# Shaping an antibody interface against a DUF2442 protein

The starting design is an antibody Fv that lays its long heavy-chain CDR-H3 loop across the strands of its target, a DUF2442 domain-containing protein from Bacteroidota.

Target sequence: MNPRVSFVKYKPHHKLIVTFNNNEIKEFDLCKYLDYPVYEPLKDEAFCSKVTVKNGIVQWDDVIDIDPDIVYIESTPVLTHPFHV

Starting design: VH: EVQLVESGGGLVQPGGSLRLSCAASGFTFMFSTFNWVRQAPGKGLEWVGEIWTKAYSYTTHYAESVKGRFTISRDDSKNSLYLQMNSLKTEDTAVYYCARMPVFIGNNDDEDLDKDPWGQGTTVTVSS VL: DIVMTQTPLSLSVTPGQPASISCKSSQSVIDVIGDNALNWVLQKPGQSPQRLIYEASNRDSGVPDRFSGSGSGTDFTLKISRVEAEDVGVYYCMQLLSPKTFGQGTKLEIK

Computed backbone of the complex, before any changes:
Amino acid sequence: MNPRVSFVKYKPHHKLIVTFNNNEIKEFDLCKYLDYPVYEPLKDEAFCSKVTVKNGIVQWDDVIDIDPDIVYIESTPVLTHPFHV
Amino acid sequence: EVQLVESGGGLVQPGGSLRLSCAASGFTFMFSTFNWVRQAPGKGLEWVGEIWTKAYSYTTHYAESVKGRFTISRDDSKNSLYLQMNSLKTEDTAVYYCARMPVFIGNNDDEDLDKDPWGQGTTVTVSS
Amino acid sequence: DIVMTQTPLSLSVTPGQPASISCKSSQSVIDVIGDNALNWVLQKPGQSPQRLIYEASNRDSGVPDRFSGSGSGTDFTLKISRVEAEDVGVYYCMQLLSPKTFGQGTKLEIK
Repeated sequence: MNPRVSFVKYKPHHKLIVTFNNNEIKEFDLCKYLDYPVYEPLKDEAFCSKVTVKNGIVQWDDVIDIDPDIVYIESTPVLTHPFHV
Repeated sequence: EVQLVESGGGLVQPGGSLRLSCAASGFTFMFSTFNWVRQAPGKGLEWVGEIWTKAYSYTTHYAESVKGRFTISRDDSKNSLYLQMNSLKTEDTAVYYCARMPVFIGNNDDEDLDKDPWGQGTTVTVSS
Repeated sequence: DIVMTQTPLSLSVTPGQPASISCKSSQSVIDVIGDNALNWVLQKPGQSPQRLIYEASNRDSGVPDRFSGSGSGTDFTLKISRVEAEDVGVYYCMQLLSPKTFGQGTKLEIK
């Protein structure tokens, strides 16, 4: 099973910094998803920045979320030395 | 309620040893790094050291003033943080605090991240 | 180690007046994800320290909006728009890169 998200932070220009429950830290780029109808509200950075995690799932509300396996697989590592919560 | 509680302070002679404990509750202990901070009487705050999570092999770092004499450890099954102090000097006299002090501040609706608690402190007096 | 320098070290303020505290670091405190690893911490008389501001400018929950943080990289400022009696204590900036370091502290008193 892929790790699930523990914490998420929004960064300008539709980037998410995510910490997984195995303590990996990765960056997820939302830009390619903004063209799908369900994700169109995320084009508004003020709304997008309210991202959170609930039950290991990155979401903005009860409707808009992202498949946790996609988040893990498509995120890229944040390299160099460790950085913790 | 997020809480940290230190214990184990006391009076000790120079060259002696003392072990401090910090008990945590109200959050997922194993995901967090932890820090010890001290404050000598009438002085400012001084960082003592830190311990990282299991994912980073519990790596520790120390202030130069305590390196080689102090050891930080943790027991994730007991939600507890420890400071072993050896070869104590009079300049180690201080109130010792444990604190989480996260660098990454992210969101999780299932965790209370708005608080960054410090314990109440425990007093260590090193005197002949 | 990154040296954190606060000015002034002591402040005496009439209630209702503003206060400003400067914190300068000897090196950039920007972390690997581009955020300022800088907190402002208050220690009220007889109490444990408490975090007020994280990432240079974000207020913790329950911190009044009269407190504001600003700056980036090496130069940081904490402002209190209208000082109240409950604001007395010692204010520390601290950087969170390893090894972590505190400024010397700024004692705020009411005149």

Numbering runs sequentially along each chain. Heavy-chain Asn107, Asn108 and Asp109 hydrogen-bond to the target's backbone, while heavy-chain Phe104 rests against target Phe7, Lys9 and Ile17. CDR-H2 meets target Asn23 and the tail around Pro82, and acidic light-chain residues pair with target Lys9 and Lys11. All structures and outcomes here are computed predictions, untested by experiment.

## CDR-H3 and the target's strands

What happens with tryptophan in place of both heavy-chain Asp109 and light-chain Asp35? The modelled interface deteriorates sharply, and the starting design stays. Heavy-chain Asp109 hydrogen-bonds to target Thr52 and pairs its backbone with target Val53, while light-chain Asp35 forms salt bridges with target Lys9 and Lys11. The variant cannot be placed reliably, so its contacts are unknown. Trading charge for bulk could plausibly hurt at either site.

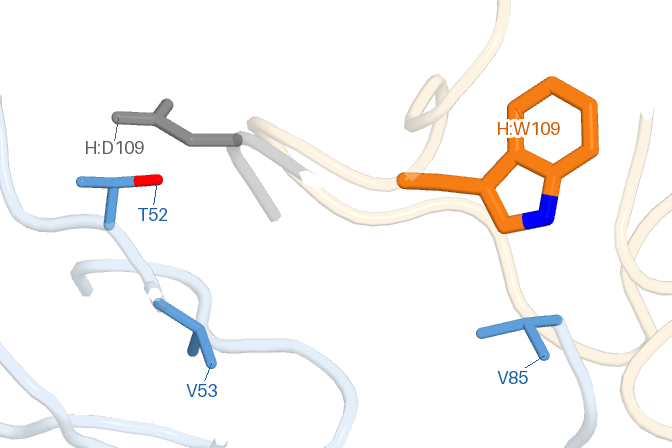
Tryptophan (orange) in place of heavy-chain Asp109 (gray), laid onto the earlier pose, with target Thr52, Val53 and Val85 (blue). The close-ups each come from a single predicted structure, whose polar contacts are dashed; the text follows the consensus of the predictions, so the two can differ.

How does the design fare with isoleucine in place of heavy-chain Phe104 and lysine in place of heavy-chain Asp114? The pair is predicted to stabilize the complex, and this becomes the best design so far. Ile104 leaves the patch that the phenylalanine covers and settles against target Ile25 and Pro82. Lys114 lies against target Phe7, where the aspartate has no lasting contact, and heavy-chain Thr53 and Tyr56 gain packing with target Asn23. Lysine's long hydrocarbon stem can suit an aromatic ring, but this round cannot divide the credit between the replacements.

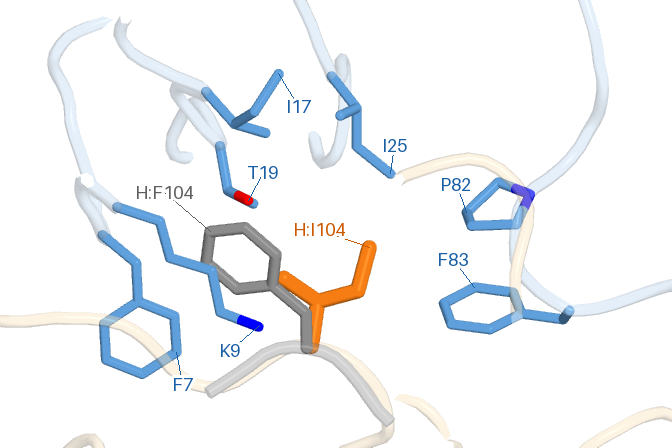
Isoleucine in place of heavy-chain Phe104, with target residues including Phe7, Lys9, Ile17, Ile25 and Pro82.

## CDR-H3 and its neighboring loops

What about asparagine in place of heavy-chain Tyr56 and glutamate in place of light-chain Ile33? The calculation strongly disfavors them, and neither is kept. In CDR-H2, Tyr56 hydrogen-bonds to the backbone of target Asn23 and presses against that residue and target His81. In CDR-L1, Ile33 meets target Ile17 and bonds through its backbone to target Lys11. No dependable pose emerges, but losing an aromatic ring and putting charge beside a hydrophobic residue are both plausible costs.

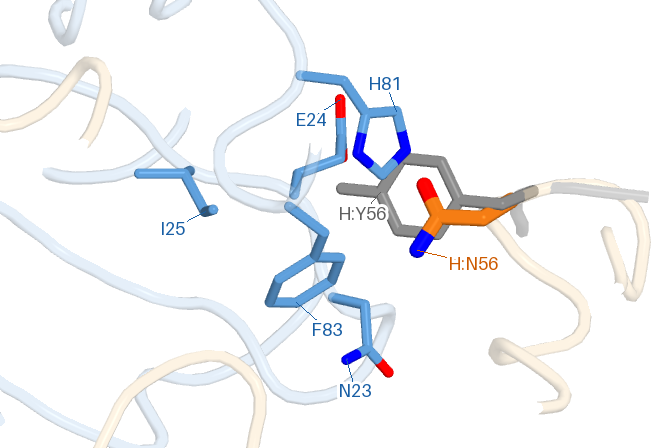
Asparagine in place of heavy-chain Tyr56, laid onto the earlier pose, with target residues including Asn23 and His81.

What does proline in place of heavy-chain Ile105 do? It outperforms the best design so far in silico and is carried forward. The isoleucine only grazes target Phe7 and Lys9, and the proline only grazes Lys9. Elsewhere, heavy-chain His61 gains contact with target Pro82 and heavy-chain Val103 with target Ile25, although light-chain Ser98 loses its backbone hydrogen bond to target Phe83. Since proline restricts the backbone, the benefit may come from shaping CDR-H3.

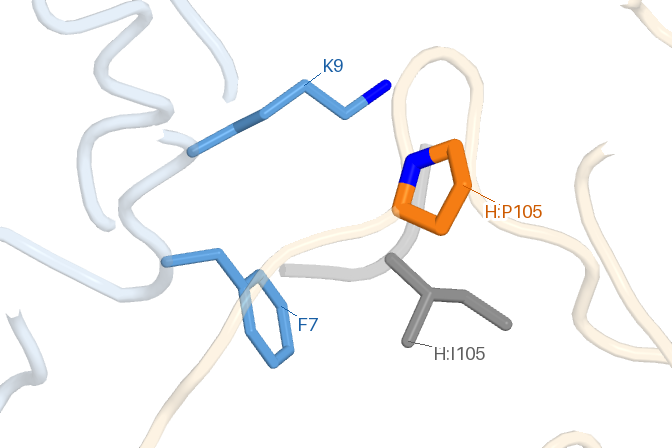
Proline in place of heavy-chain Ile105, with target Phe7 and Lys9.

What follows from valine in place of heavy-chain Ala55 and glutamate in place of heavy-chain Asp109? The prediction is essentially unchanged, so the pair is set aside. Val55 sits against target Glu24, which alanine merely brushes. Glu109 keeps the backbone pairing with target Val53 and reaches target Lys54, but touches target Thr52 without the former hydrogen bonds. Heavy-chain His61 also picks up target Phe83, and light-chain Ile33 target Lys9. The gains and losses may simply cancel.

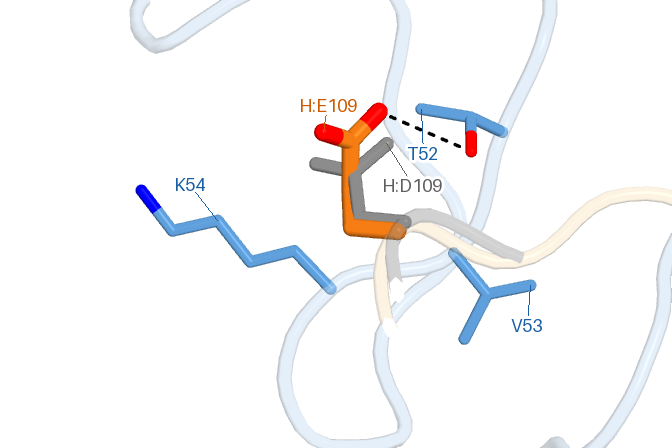
Glutamate in place of heavy-chain Asp109, with target Thr52, Val53 and Lys54.

How does the complex respond to leucine in place of heavy-chain Gly106 and methionine in place of light-chain Pro99? They are predicted to destabilize it severely and are dropped. Gly106 skims target Phe7 and Val8, Pro99 has no persistent target contact, and the variant's position is uncertain. Contacts explain little here. Glycine and proline both have unusual backbone preferences, so either replacement might distort its loop.

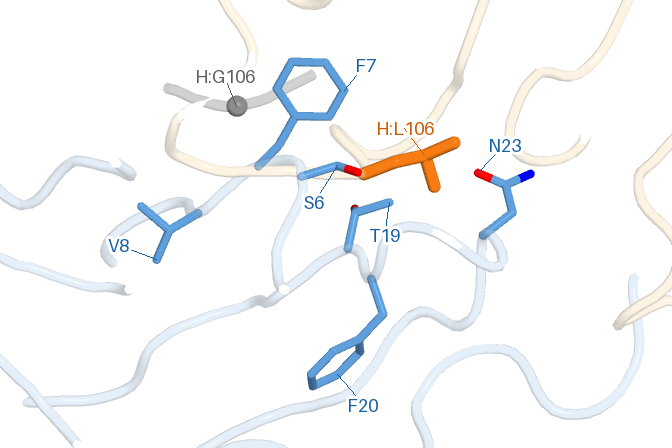
Leucine in place of heavy-chain Gly106, laid onto the earlier pose, with target residues including Ser6, Phe7 and Val8.

And valine in place of heavy-chain Asp109, with proline in place of light-chain Ser98? This variant is expected to be a much weaker binder and is not kept. Its contacts cannot be assigned with confidence. Valine's side chain cannot hydrogen-bond to target Thr52 as aspartate's does. Ser98 has no steady hold on the target at this stage, but a proline there could reshape CDR-L3, so either replacement may be responsible.

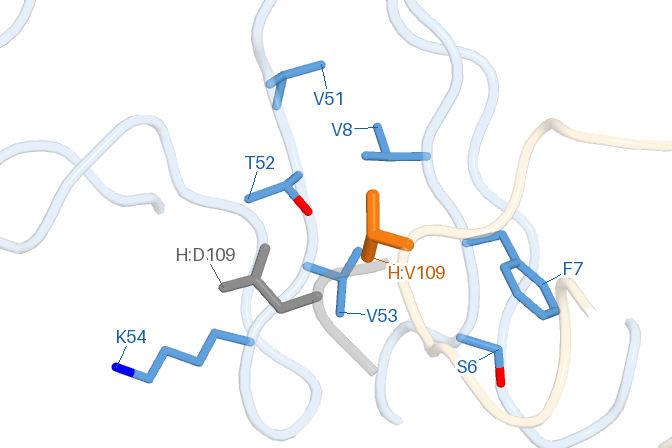
Valine in place of heavy-chain Asp109, laid onto the earlier pose, with target residues including Thr52, Val53 and Lys54.

## The light-chain loops and the patch around target Asn23

What is the effect of glutamine in place of light-chain Gly34? It underperforms by a wide margin in silico, so glycine stays. Either residue makes only glancing contact with target Lys11, yet heavy-chain His61 loses target Pro82 and heavy-chain Lys114 loses target Phe7. The glycine lies between light-chain Ile33 and Asp35, which both engage the target, and may permit a turn that helps seat the whole antibody.

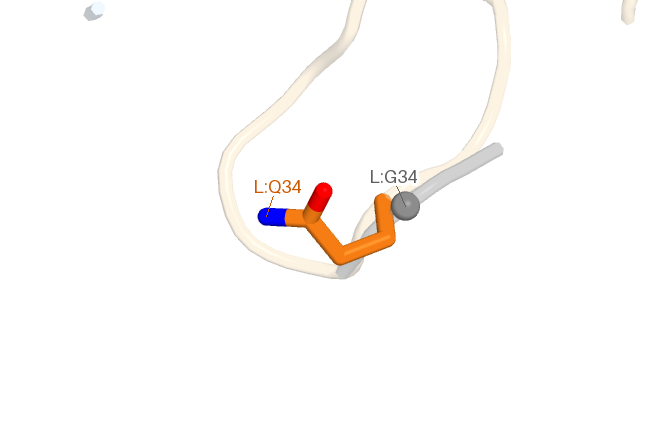
Glutamine in place of light-chain Gly34, with no target residue near enough to be drawn.

Where do threonine in place of heavy-chain Ile104 and proline in place of light-chain Leu97 lead? The modelled interface deteriorates, and both are discarded. Pro97 sits more firmly against target Val85 than leucine does, but Thr104 trades solid contact with target Ile25 for faint contact with it and target Phe7, Lys9 and Thr19. Heavy-chain Thr33 loses its hydrogen bond to target Asn23, while heavy-chain His61 and Val103 release target Pro82 and Ile25, respectively. Threonine may be too small and polar here, though its effect is not isolated.

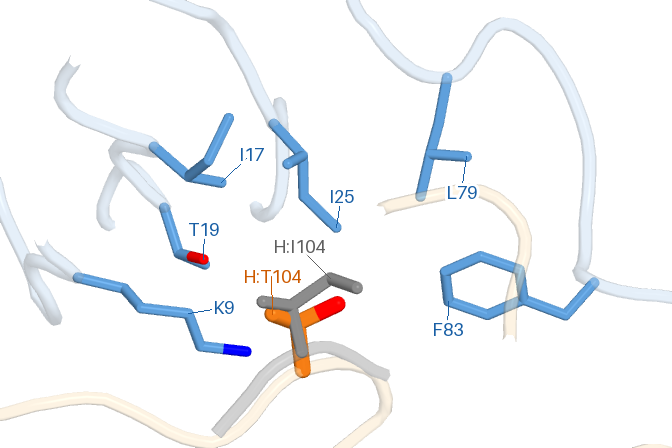
Threonine in place of heavy-chain Ile104, with target residues including Lys9, Thr19 and Ile25.

What does valine in place of heavy-chain Ala55 do alone? The calculation shows no real preference, and alanine remains. Alanine lightly touches target Asn22 and Glu24, whereas valine nestles against target Asn23 and Glu24, so closer contact need not improve a design. The result also suggests that heavy-chain Glu109, its earlier partner, is roughly neutral.

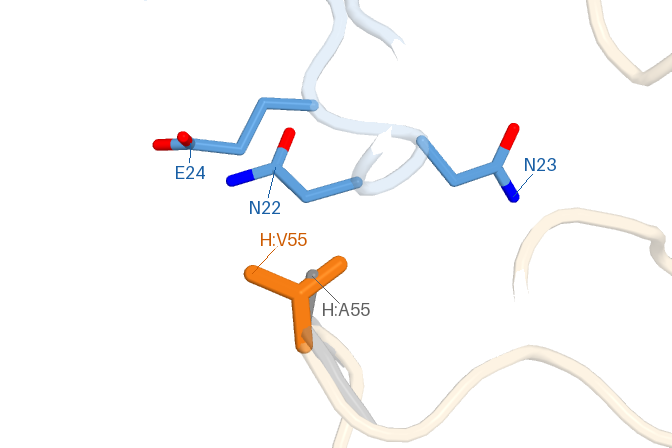
Valine in place of heavy-chain Ala55, with target Asn22, Asn23 and Glu24.

## Around target Thr52 and Phe7

How about lysine in place of heavy-chain Asp109 and valine in place of light-chain Leu97? The pair is heavily disfavored by the calculation and left behind. Lys109 keeps the backbone pairing with target Val53 and still touches target Thr52, but no longer hydrogen-bonds to it. Val97, like leucine, hardly reaches target Val85.

Heavy-chain Pro102 gains contact with target Phe7, and heavy-chain Asp110 with target Lys54 and Asn55, but heavy-chain Thr33, His61 and Lys114 lose their holds on target Asn23, Pro82 and Phe7. Positive charge near target Lys54 may be unwelcome, although the light-chain replacement could also contribute.

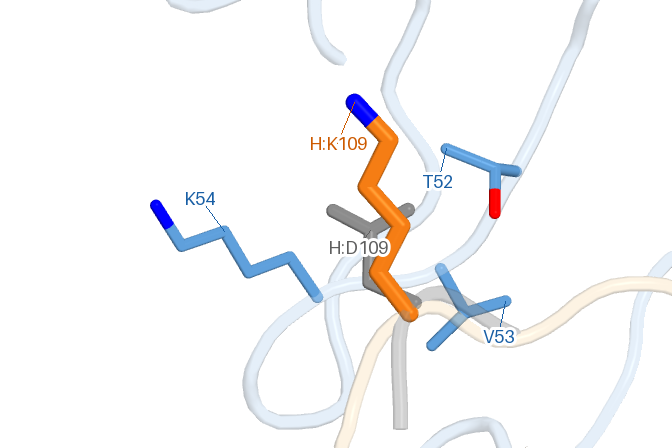
Lysine in place of heavy-chain Asp109, with target Thr52, Val53 and Lys54.

What comes of isoleucine in place of heavy-chain Pro102 and glutamate in place of heavy-chain Asp109? The modelled interface improves, and both join the best design so far. Ile102 rests on target Phe7, which the proline does not steadily reach. Glu109 again exchanges hydrogen bonds to target Thr52 for contact with target Lys54, keeping the backbone pairing. Light-chain Ile33 gains target Lys9, while heavy-chain Asn108 and Leu113 ease off target Phe7 and heavy-chain Val103 off target Ile25. Glutamate's earlier apparent neutrality hints that the new hydrophobic contact matters, but Ile102 is not tried alone, so the gain belongs to the pair.

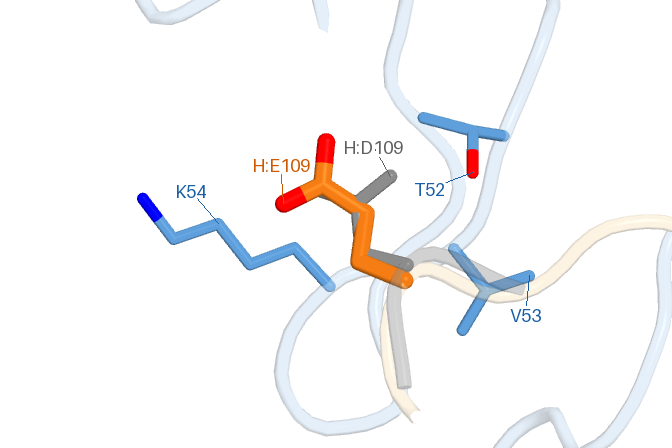
Glutamate in place of heavy-chain Asp109, beside target Thr52, Val53 and Lys54.

What if tyrosine stands in place of heavy-chain Ile104 and leucine in place of heavy-chain Gly106? A far weaker binder is expected, and neither replacement is retained. Ile104 leans on target Ile25, Gly106 just reaches target Phe7 and Val8, and the variant has no trustworthy pose to compare. Both rounds containing Leu106 fare badly, which casts suspicion on it, but each includes another replacement.

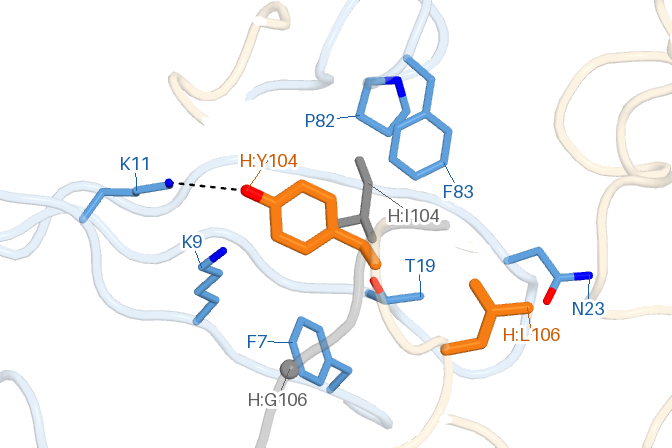
Tyrosine in place of heavy-chain Ile104 and leucine in place of heavy-chain Gly106, with target residues including Phe7, Lys9 and Phe83.

How do phenylalanine in place of heavy-chain Ile102 and lysine in place of light-chain Asp31 compare? They underperform markedly in silico and are not adopted. Ile102 contacts target Phe7, while Asp31 has no regular partner on the target by now. With the variant's placement unresolved, the reasons are guesses: the ring may crowd target Phe7, or the lysine may make CDR-L1 less attractive to the target's lysines.

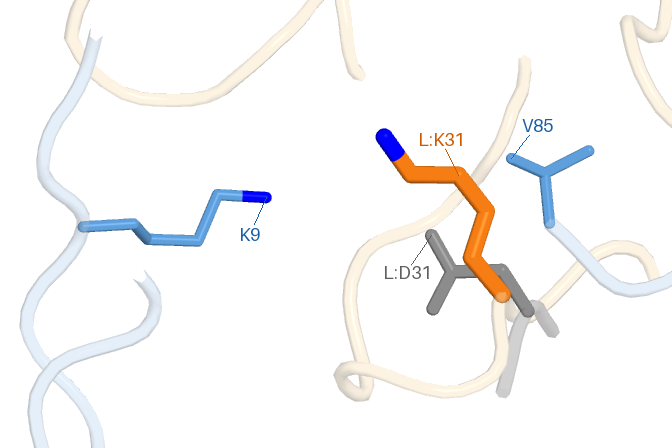
Lysine in place of light-chain Asp31, laid onto the earlier pose, with target Lys9 and Val85.

What happens with methionine in place of heavy-chain Leu113 and isoleucine in place of light-chain Leu96? Predicted stability holds about level, and the leucines stay. Met113 lies against target Ser6, whereas the leucine brushes target Phe7. Ile96 adds a faint contact with target Phe83, and light-chain Leu97 closes on target Val85. These conservative replacements seem to rearrange contacts without a net benefit.

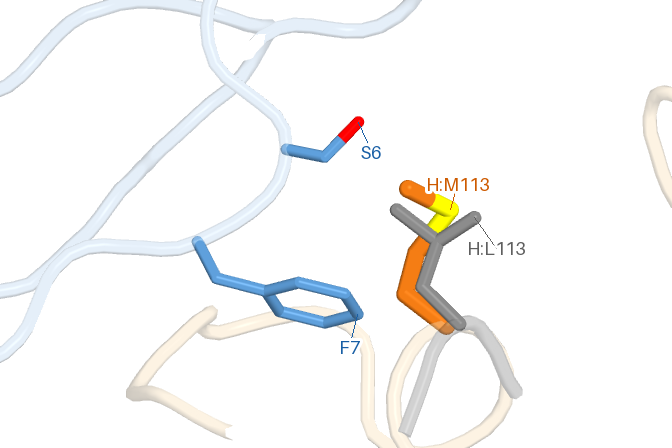
Methionine in place of heavy-chain Leu113, with target Ser6 and Phe7.

## The whole interface

The best design overall carries heavy-chain Ile102, Ile104, Pro105, Glu109 and Lys114, with the light chain unchanged. Its interface is modelled with confidence, and it is expected to be a much stronger binder than the starting design.

Final design: VH: EVQLVESGGGLVQPGGSLRLSCAASGFTFMFSTFNWVRQAPGKGLEWVGEIWTKAYSYTTHYAESVKGRFTISRDDSKNSLYLQMNSLKTEDTAVYYCARMIVIPGNNEDEDLKKDPWGQGTTVTVSS VL: DIVMTQTPLSLSVTPGQPASISCKSSQSVIDVIGDNALNWVLQKPGQSPQRLIYEASNRDSGVPDRFSGSGSGTDFTLKISRVEAEDVGVYYCMQLLSPKTFGQGTKLEIK

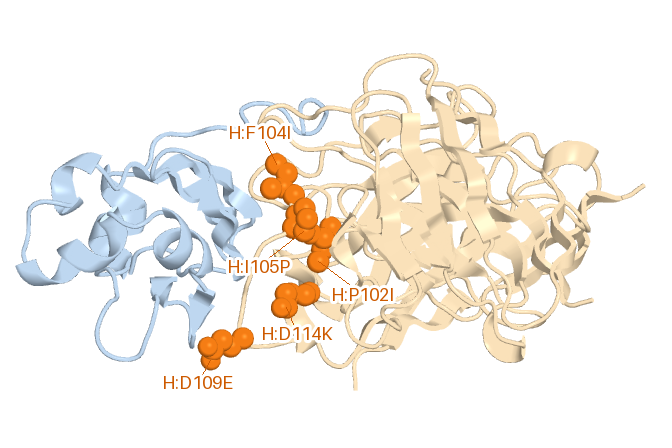
The whole final complex, with the target pale blue, the binder pale orange and side chains that differ from the start as orange spheres.

The predictions favor a CDR-H3 that hydrogen-bonds to the target's backbone through heavy-chain Asn107, Asn108 and position 109, where aspartate or glutamate fits. They favor hydrocarbon surface against target Phe7 and Ile25, supplied by heavy-chain Ile102, Lys114 and Ile104, with proline at heavy-chain position 105. Around this center, heavy-chain Trp52 and Tyr56 offer aromatic rings to target Leu79 and Pro82, and heavy-chain Thr33 and Tyr56 hydrogen-bond to target Asn23. Hydrophobic light-chain Ile33 covers target Ile17, while acidic light-chain Asp35 and Glu55 meet the patch formed by target Lys9 and Lys11.

The clearest replacement to avoid is glutamine in place of light-chain Gly34. With less certainty, because they are tried only in pairs, the predictions also disfavor tryptophan, valine or lysine at heavy-chain position 109, leucine at heavy-chain 106, threonine or tyrosine at heavy-chain 104, and phenylalanine at heavy-chain 102. The same caution applies to removing the ring of heavy-chain Tyr56, putting charge at light-chain position 33, or giving up the acidic residues of CDR-L1.